A methionine on one of the target's helices offers its flexible, oily side chain to an incoming binder, with acidic residues as close neighbours. The target is an HPt domain-containing protein from leotiomyceta, possibly a single domain of it, and the binder is a 72-residue minibinder. Every structure and outcome described here is computed, not measured.

Target sequence: MPSDPHEEERSEAGSLGLPDLGDGIDALTFEQILEMDEDEEEREFSKSIVFGFFEQAEQTFTKMDNALKQQQQQTNQIIFVFNRELRDLEELSSLGHFLKGSSATLGLTKVKDSCEKIQHYGQMKDEAGINAESDEDLCLSRIRETLVTVKEEYAEAEKVLRRFFAG

Starting binder: SKEEAERRKKELREEFFGMEKRRAEALAALGPGDYEELYNVLFKQRGNFYNFAQKLAGFFPWAKAVREAEAQ

The two are predicted to dock like this:
């Protein structure tokens, strides 16, 4: 009976009518950011937060790309390669964790969920973060696949948010 | 309280804009080819942004509870 997917439970309609933000952005969470603005015509704070997030996300993706690429070009001894893979996985997990938190705060739920998967794979865990995965190359491979996905989710969210602030 | 929520909201806005100002000043101080310093500014900014987002995440549930209590 409940029609939750199509209806807003927003009797607090003190917020101005938000345009459709799609399924990649939780409107109730994002509204909390908008409510921080002093002036809804200027939206100086919310715009600055969102554009700051764009910059952080893109830098994070570049760092993830670099960590994954260096796996392919290294030389030398098996022990050196193994220690580097552990360091790369730790870095990837940390990057996923940082972007997950920022994404959650802005309501980018798809980006947040994909970053959490990267965090778990970088911890040598399965997708849910429950079971250990000892195959480091599999973890890296899953991060590569997830990075493609999160970039697509990010690009859609970025397009929506740029349109929102362009007026 | 409602007044405390508005005070903390203003404080959070000022904190964020202060962070942005310090970042802008650091970037403006860079010369051409200062790649190591650019990396350091961007790395520090990533950590600073994450930490601020965590403060917002802690503030929002509390502010929502205050708003809902006042709607009762």
């Amino acid at each position: 009976m409940p029609s939750d997917p199509h209806e807003e439970e927003r009797s607090e309609a003190g917020s101005l009518g938000l345009p459709d933000l799609g399924d990649g952005i939780d409107a109730l969470t994002f509204e909390q950011i908008l409510e921080m603005d002093e002036d809804e015509e200027e939206r100086e704070f919310s715009k600055s937060i969102v554009f700051g997030f764009f910059e952080q996300a893109e830098q994070t993706f570049t760092k993830m790309d670099n960590a994954l690429k260096q796996q392919q070009q290294q030389t030398n001894q098996i022990i050196f390669v193994f220690n580097r893979e552990l360091r790369d996985l730790e870095e990837l997990s940390s990057l996923g964790h940082f972007l997950k938190g920022s994404s959650a705060t802005l309501g980018l739920t798809k980006v947040k969920d994909s970053c959490e998967k990267i965090q778990h794979y970088g911890q040598m865990k399965d997708e849910a973060g429950i079971n250990a995965e000892s195959d480091e190359d599999l973890c890296l491979s899953r991060i590569r696949e997830t990075l493609v996905t999160v970039k697509e989710e990010y690009a859609e969210a970025e397009k929506v948010l740029r349109r929102f602030f362009a007026g | 309280s409602k007044e405390e929520a508005e005070r903390r909201k203003k404080e959070l806005r000022e904190e964020f804009f202060g962070m942005e100002k310090r970042r802008a000043e650091a970037l403006a101080a860079l010369g051409p080819g200062d790649y190591e310093e650019l990396y350091n500014v961007l790395f520090k900014q990533r950590g600073n942004f994450y930490n601020f987002a965590q403060k917002l995440a802690g503030f929002f549930p509390w502010a929502k509870a205050v708003r809902e209590a006042e709607a009762q």

The binder meets the target with two helices. Helix 1 lies against that methionine, M36, and against target F45, while helix 2 runs from target K63 past F98 and T105 back to M36. Each mutant is made from the best design so far and compared with it.

How does binding shift, if at all, with R13M?

Prediction: It shifts sharply downward. On helix 1, R13 hydrogen-bonds to the backbone of target M36, lies against M36, E38 and F45, and forms a salt bridge with E38. The mutant cannot be placed reliably on the target. Methionine is similarly long but lacks arginine's charged, hydrogen-bonding tip, which probably helps position the helix. R13 stays.

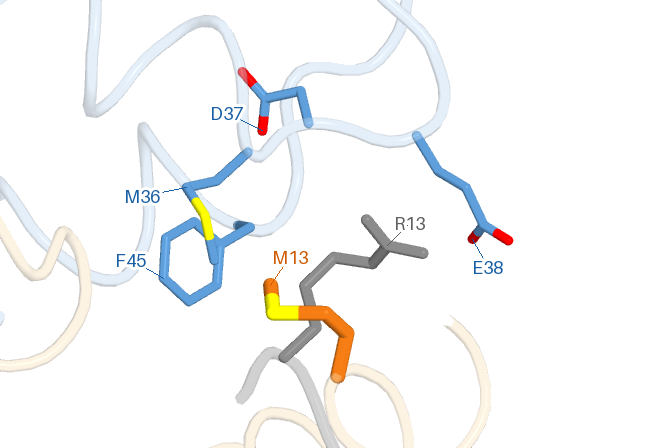
R13M is overlaid on the earlier pose near target M36, D37, E38 and F45, with the old side chain gray, the new one orange and target residues blue. Each close-up shows one of several predicted models, with close polar atoms joined by dashes; a bond that most other predictions lack is treated as absent in the text.

Is the effect of A53T on affinity positive, negative or null?

Prediction: Positive. On helix 2, A53 touches target T105 and hydrogen-bonds to it through the binder backbone. Threonine keeps both interactions and also reaches target S102, suggesting that it fills spare room. The gain comes even though binder R13 loses its salt bridge to target E38. Binder R46 also trades its backbone hydrogen bond to target Q56 for contact with K63, and binder L56 meets target M36. A53T is carried forward.

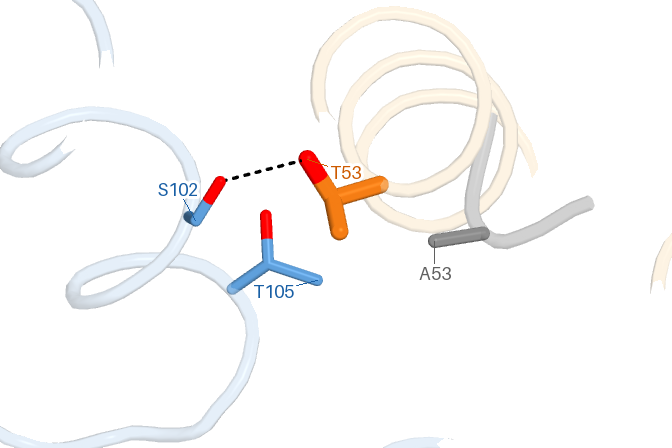
A53T is shown beside target S102 and T105.

Would you keep the Q45G mutant or drop it?

Prediction: Drop it; binding suffers badly. In the best design so far, binder Q45 on helix 2 hydrogen-bonds to target Q56. With glycine, no dependable arrangement of the complex emerges. Glycine removes the bonding side chain and also tends to loosen helices, so either effect could be responsible.

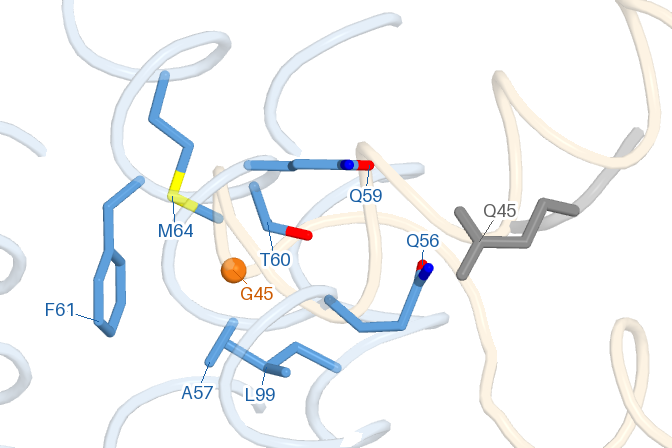
Q45G is overlaid on the earlier pose near target Q56, Q59, T60 and their neighbours.

Which way, if any, does F60H move binding?

Prediction: Downward. On helix 2, F60 rests against target Q32, I33 and M36. The smaller, more polar histidine keeps Q32 and M36 but loses I33, and no other binder residue takes over that contact. Leaving this hydrophobic spot uncovered may be the cost. F60 stays.

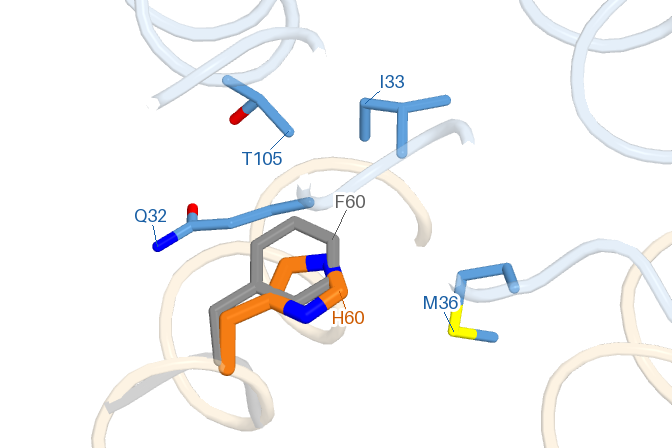
F60H is shown with target Q32, I33, M36 and T105.

Does L12R have a positive, negative or null effect on affinity?

Prediction: Strongly negative. L12 on helix 1 sits against target M36, one nonpolar side chain on another. The arginine mutant has no convincing placement on the target. A likely reason is that a long, charged side chain is hard to accommodate beside the methionine, so leucine is retained.

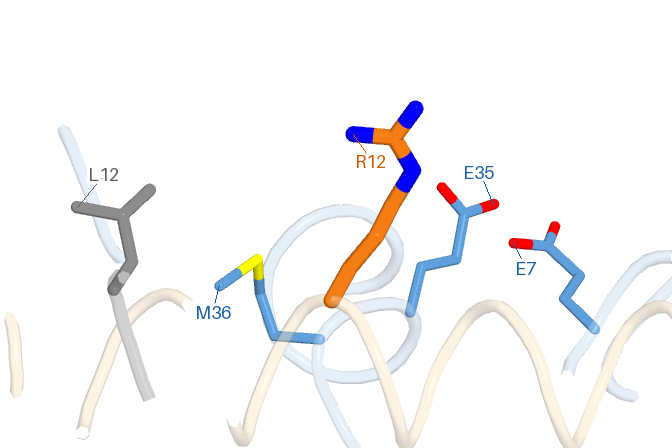
L12R is overlaid on the earlier pose near target E7, E35 and M36.

Should F16R be kept or dropped?

Prediction: Drop it; binding falls steeply. From helix 1, F16 nestles among target F45, S48 and I49, a largely hydrophobic patch. With arginine, the binder's position becomes uncertain. Burying a charge there would mean stripping away its water with little in return, which plausibly adds to the cost of losing the ring.

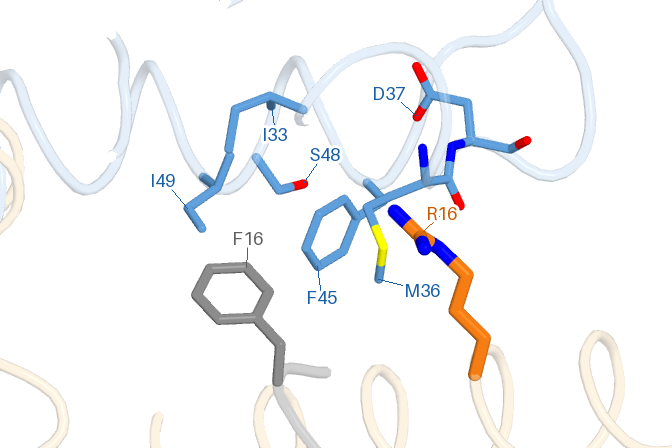
F16R is overlaid on the earlier pose near target residues including F45, S48 and I49.

Does binding shift with E36S?

Prediction: It doesn't shift appreciably. Binder position 36 lies on helix 2, and neither glutamate nor serine makes a lasting contact with the target there. The negative charge seems to matter little at this spot, and the mutation is not carried forward.

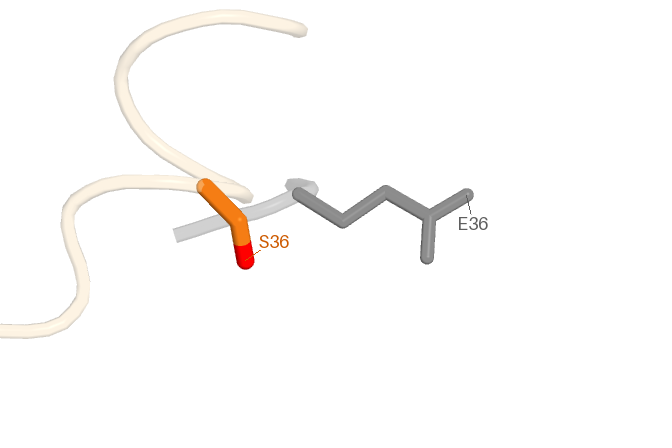
E36S is shown with the old binder laid onto the new pose and no target residue near enough to draw.

What is the effect of F43E on affinity: positive, negative or null?

Prediction: Positive. F43 on helix 2 has no consistent partner on the target, whereas glutamate forms a salt bridge with target K63. Binder R46 also stops pressing against that lysine. Giving K63 an opposite charge in place of an unused ring is the likely benefit. F43E joins A53T in the best design so far.

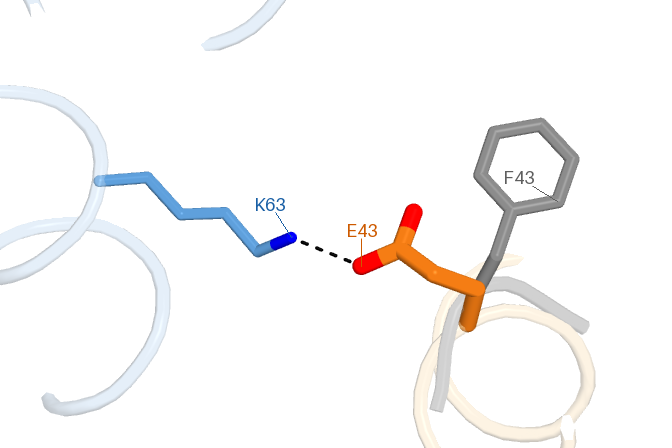
F43E is shown beside target K63.

Would you keep Y39F or drop it?

Prediction: Either way; binding is about the same. In the best design so far, Y39 on helix 2 only grazes target K63. Phenylalanine, which lacks the hydroxyl, makes no persistent contact, so that light touch appears to be worth little. Y39 stays.

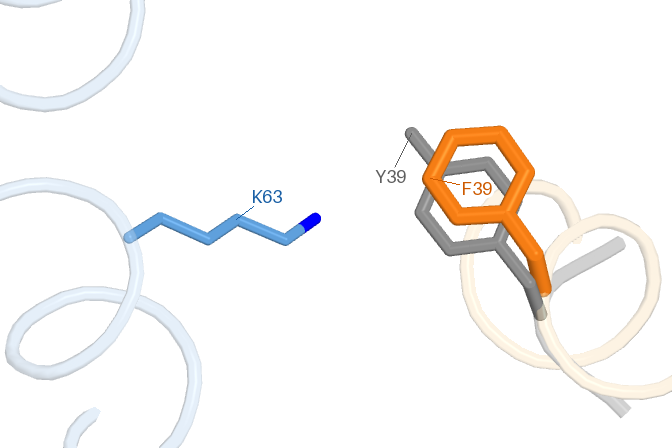
Y39F is shown with target K63.

How, if at all, does binding respond to R23Y?

Prediction: It shifts upward. R23 on helix 1 forms a salt bridge with target E55. Tyrosine hydrogen-bonds to the same glutamate and also lies against it, while binder R46 loses contact with target Q56. A rigid ring offering both surface and a hydrogen bond may suit E55 better than a flexible charged chain does. R23Y is carried forward with A53T+F43E.

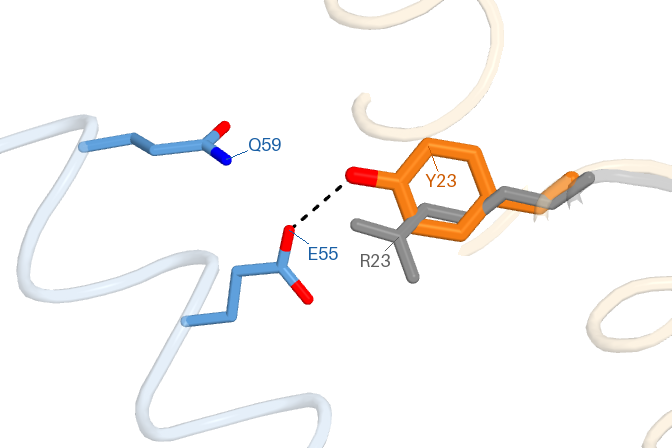
R23Y is shown with target E55 and Q59.

Is K44L positive, negative or null for affinity?

Prediction: Null. Binder K44 is next to E43 in sequence, but consecutive residues in a helix point in different directions. Neither lysine nor leucine engages the target steadily, so the added hydrophobic surface apparently has nothing to meet. K44 stays.

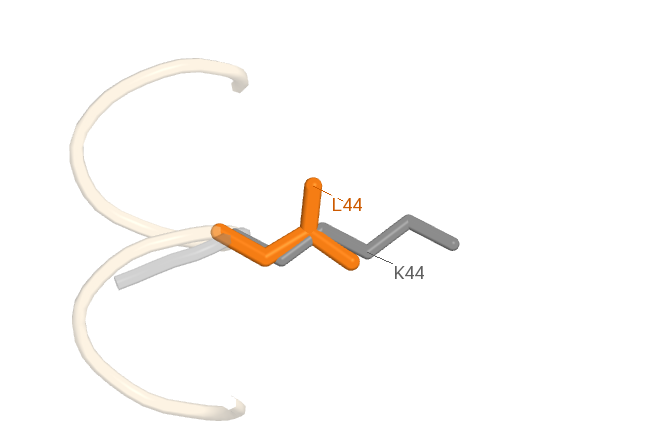
K44L is shown with no target residue near enough to draw.

Is F17H a mutation to keep or to drop?

Prediction: Either way; binding hardly moves. F17 on helix 1 leans on target E44 and F45, and histidine holds neither contact reliably. That these can go at no clear cost suggests that position 17 is peripheral to the interface. The best design so far retains F17.

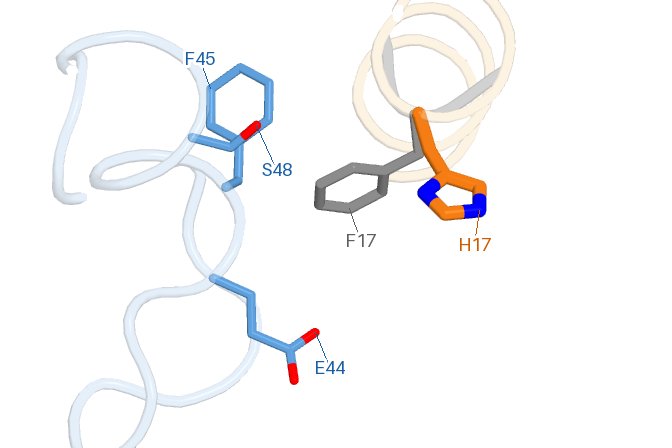
F17H is shown with target E44, F45 and S48.

What shift in binding, if any, comes with F16L?

Prediction: A large shift downward. Leucine touches the same target residues as phenylalanine: F45, S48 and I49. The differences appear on helix 2, where Y50 loses its hydrogen bond to target H97, T53 leaves target S102, and L56 moves from target M36 to I49. Together with F16R, this suggests that the broad, flat ring helps seat the whole binder, and that being hydrophobic is not enough. F16 stays.

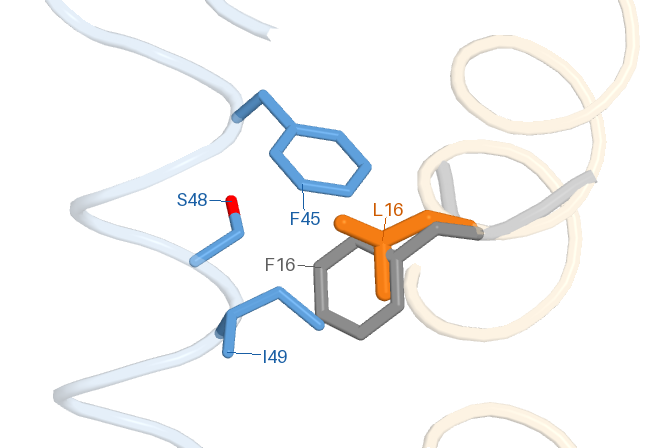
F16L is shown with target F45, S48 and I49.

Is the effect of F60T on affinity positive, negative or null?

Prediction: Null. Threonine keeps the contact with target M36, hydrogen-bonds to Q32 and, like histidine, gives up I33. Here, however, binder L56 takes over I33 and binder A57 reaches target T105, although binder R13 no longer lies against M36. The new contacts may make up for the missing ring, which would explain the difference from F60H. F60 is retained.

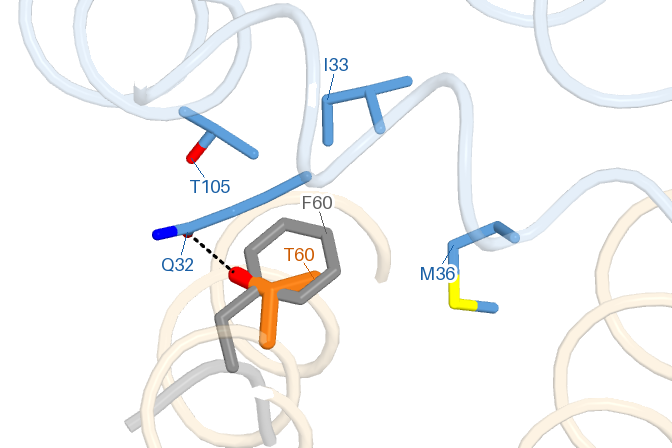
F60T is shown with target Q32, I33, M36 and T105.

Would you keep or drop the F17Y mutant?

Prediction: Either way; binding stays level. Tyrosine preserves the ring's contacts with target E44 and F45 and adds a hydrogen bond to the F45 backbone. Such a bond may merely replace one with water, and the result agrees with F17H in marking this position as tolerant. F17 stays.

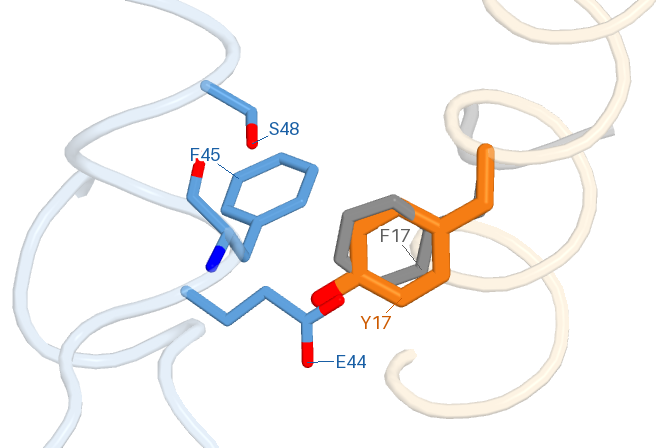
F17Y is shown with target E44, F45 and S48.

Does Y50F move binding up, down or not at all?

Prediction: Essentially not at all. On helix 2, Y50 hydrogen-bonds to target H97 and sets its ring against F98. Phenylalanine keeps only the ring contact, so the hydroxyl looks dispensable. This mutant does not test the ring itself, and it is not carried forward.

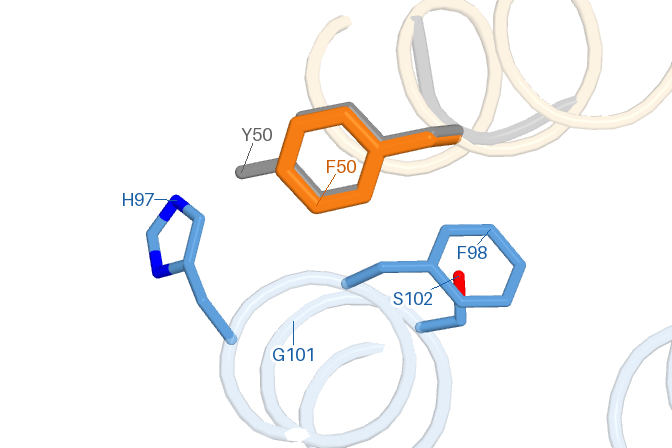
Y50F is shown with target H97, F98, G101 and S102.

For affinity, is L42T positive, negative or null?

Prediction: Null. L42 on helix 2 just brushes target Q59, while the smaller, more polar threonine makes firmer contact with it. The extra contact brings no clear gain in modelled affinity, so L42 stays.

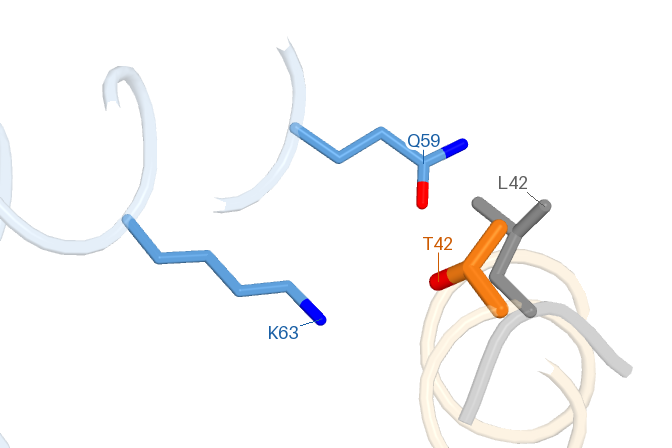
L42T is shown with target Q59 and K63.

Should the R46I mutant be kept or dropped?

Prediction: Either way; binding is much the same. R46 on helix 2 rests on target F98 but holds its positive charge near target K63. Isoleucine removes that repulsion, touches both residues and makes a backbone hydrogen bond to target Q56. Binder F17, L42 and Y50 gain contact with target S48, Q59 and H97, respectively, but binder E43 loses its salt bridge to K63. The gains and the loss may cancel, and R46 stays.

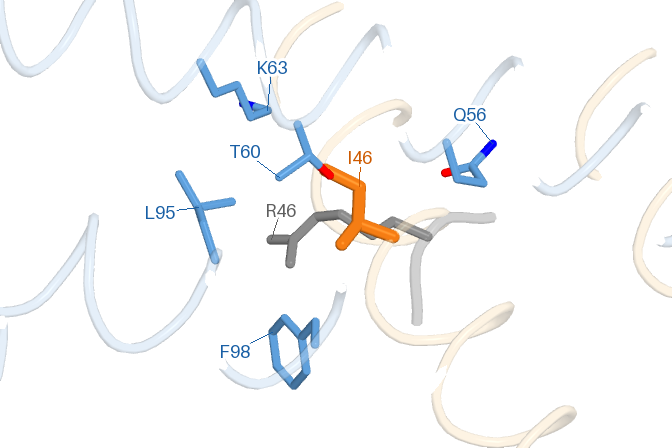
R46I is shown with target Q56, T60, K63, L95 and F98.

The best design overall is R23Y+F43E+A53T. It is predicted to bind far better than the starting binder, and its interface is modelled with confidence.

Final binder: SKEEAERRKKELREEFFGMEKRYAEALAALGPGDYEELYNVLEKQRGNFYNFTQKLAGFFPWAKAVREAEAQ

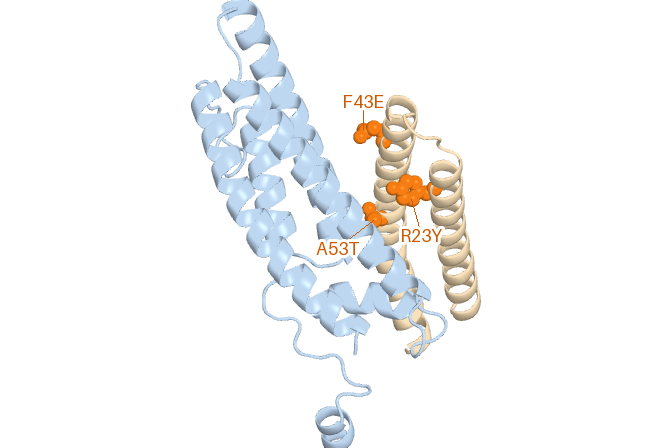
The whole final complex is shown with the target pale blue, the binder pale orange and the side chains of R23Y+F43E+A53T as orange spheres.

Against this target, the predictions favor a binder that covers the hydrophobic surface around target M36, F45 and I49. On helix 1, that means leucine at 12, arginine at 13 to reach the target backbone, and phenylalanine at 16. On helix 2, they favor glutamine at 45, and threonine over alanine at 53, beside target S102 and T105. Binder position 60 accepts phenylalanine or threonine, perhaps provided that something covers target I33.

The target's charged residues call for individual treatment. The predictions favor glutamate at binder position 43 opposite target K63, yet tyrosine over arginine at 23 opposite target E55. Binder positions 17, 36, 39, 42, 44, 46 and 50 tolerate the mutations tried, and extra contacts there do not by themselves raise predicted affinity.

The binder changes to avoid, on these predictions, are arginine at 12 or 16, leucine in place of the ring at 16, methionine at 13, glycine at 45 and histidine at 60.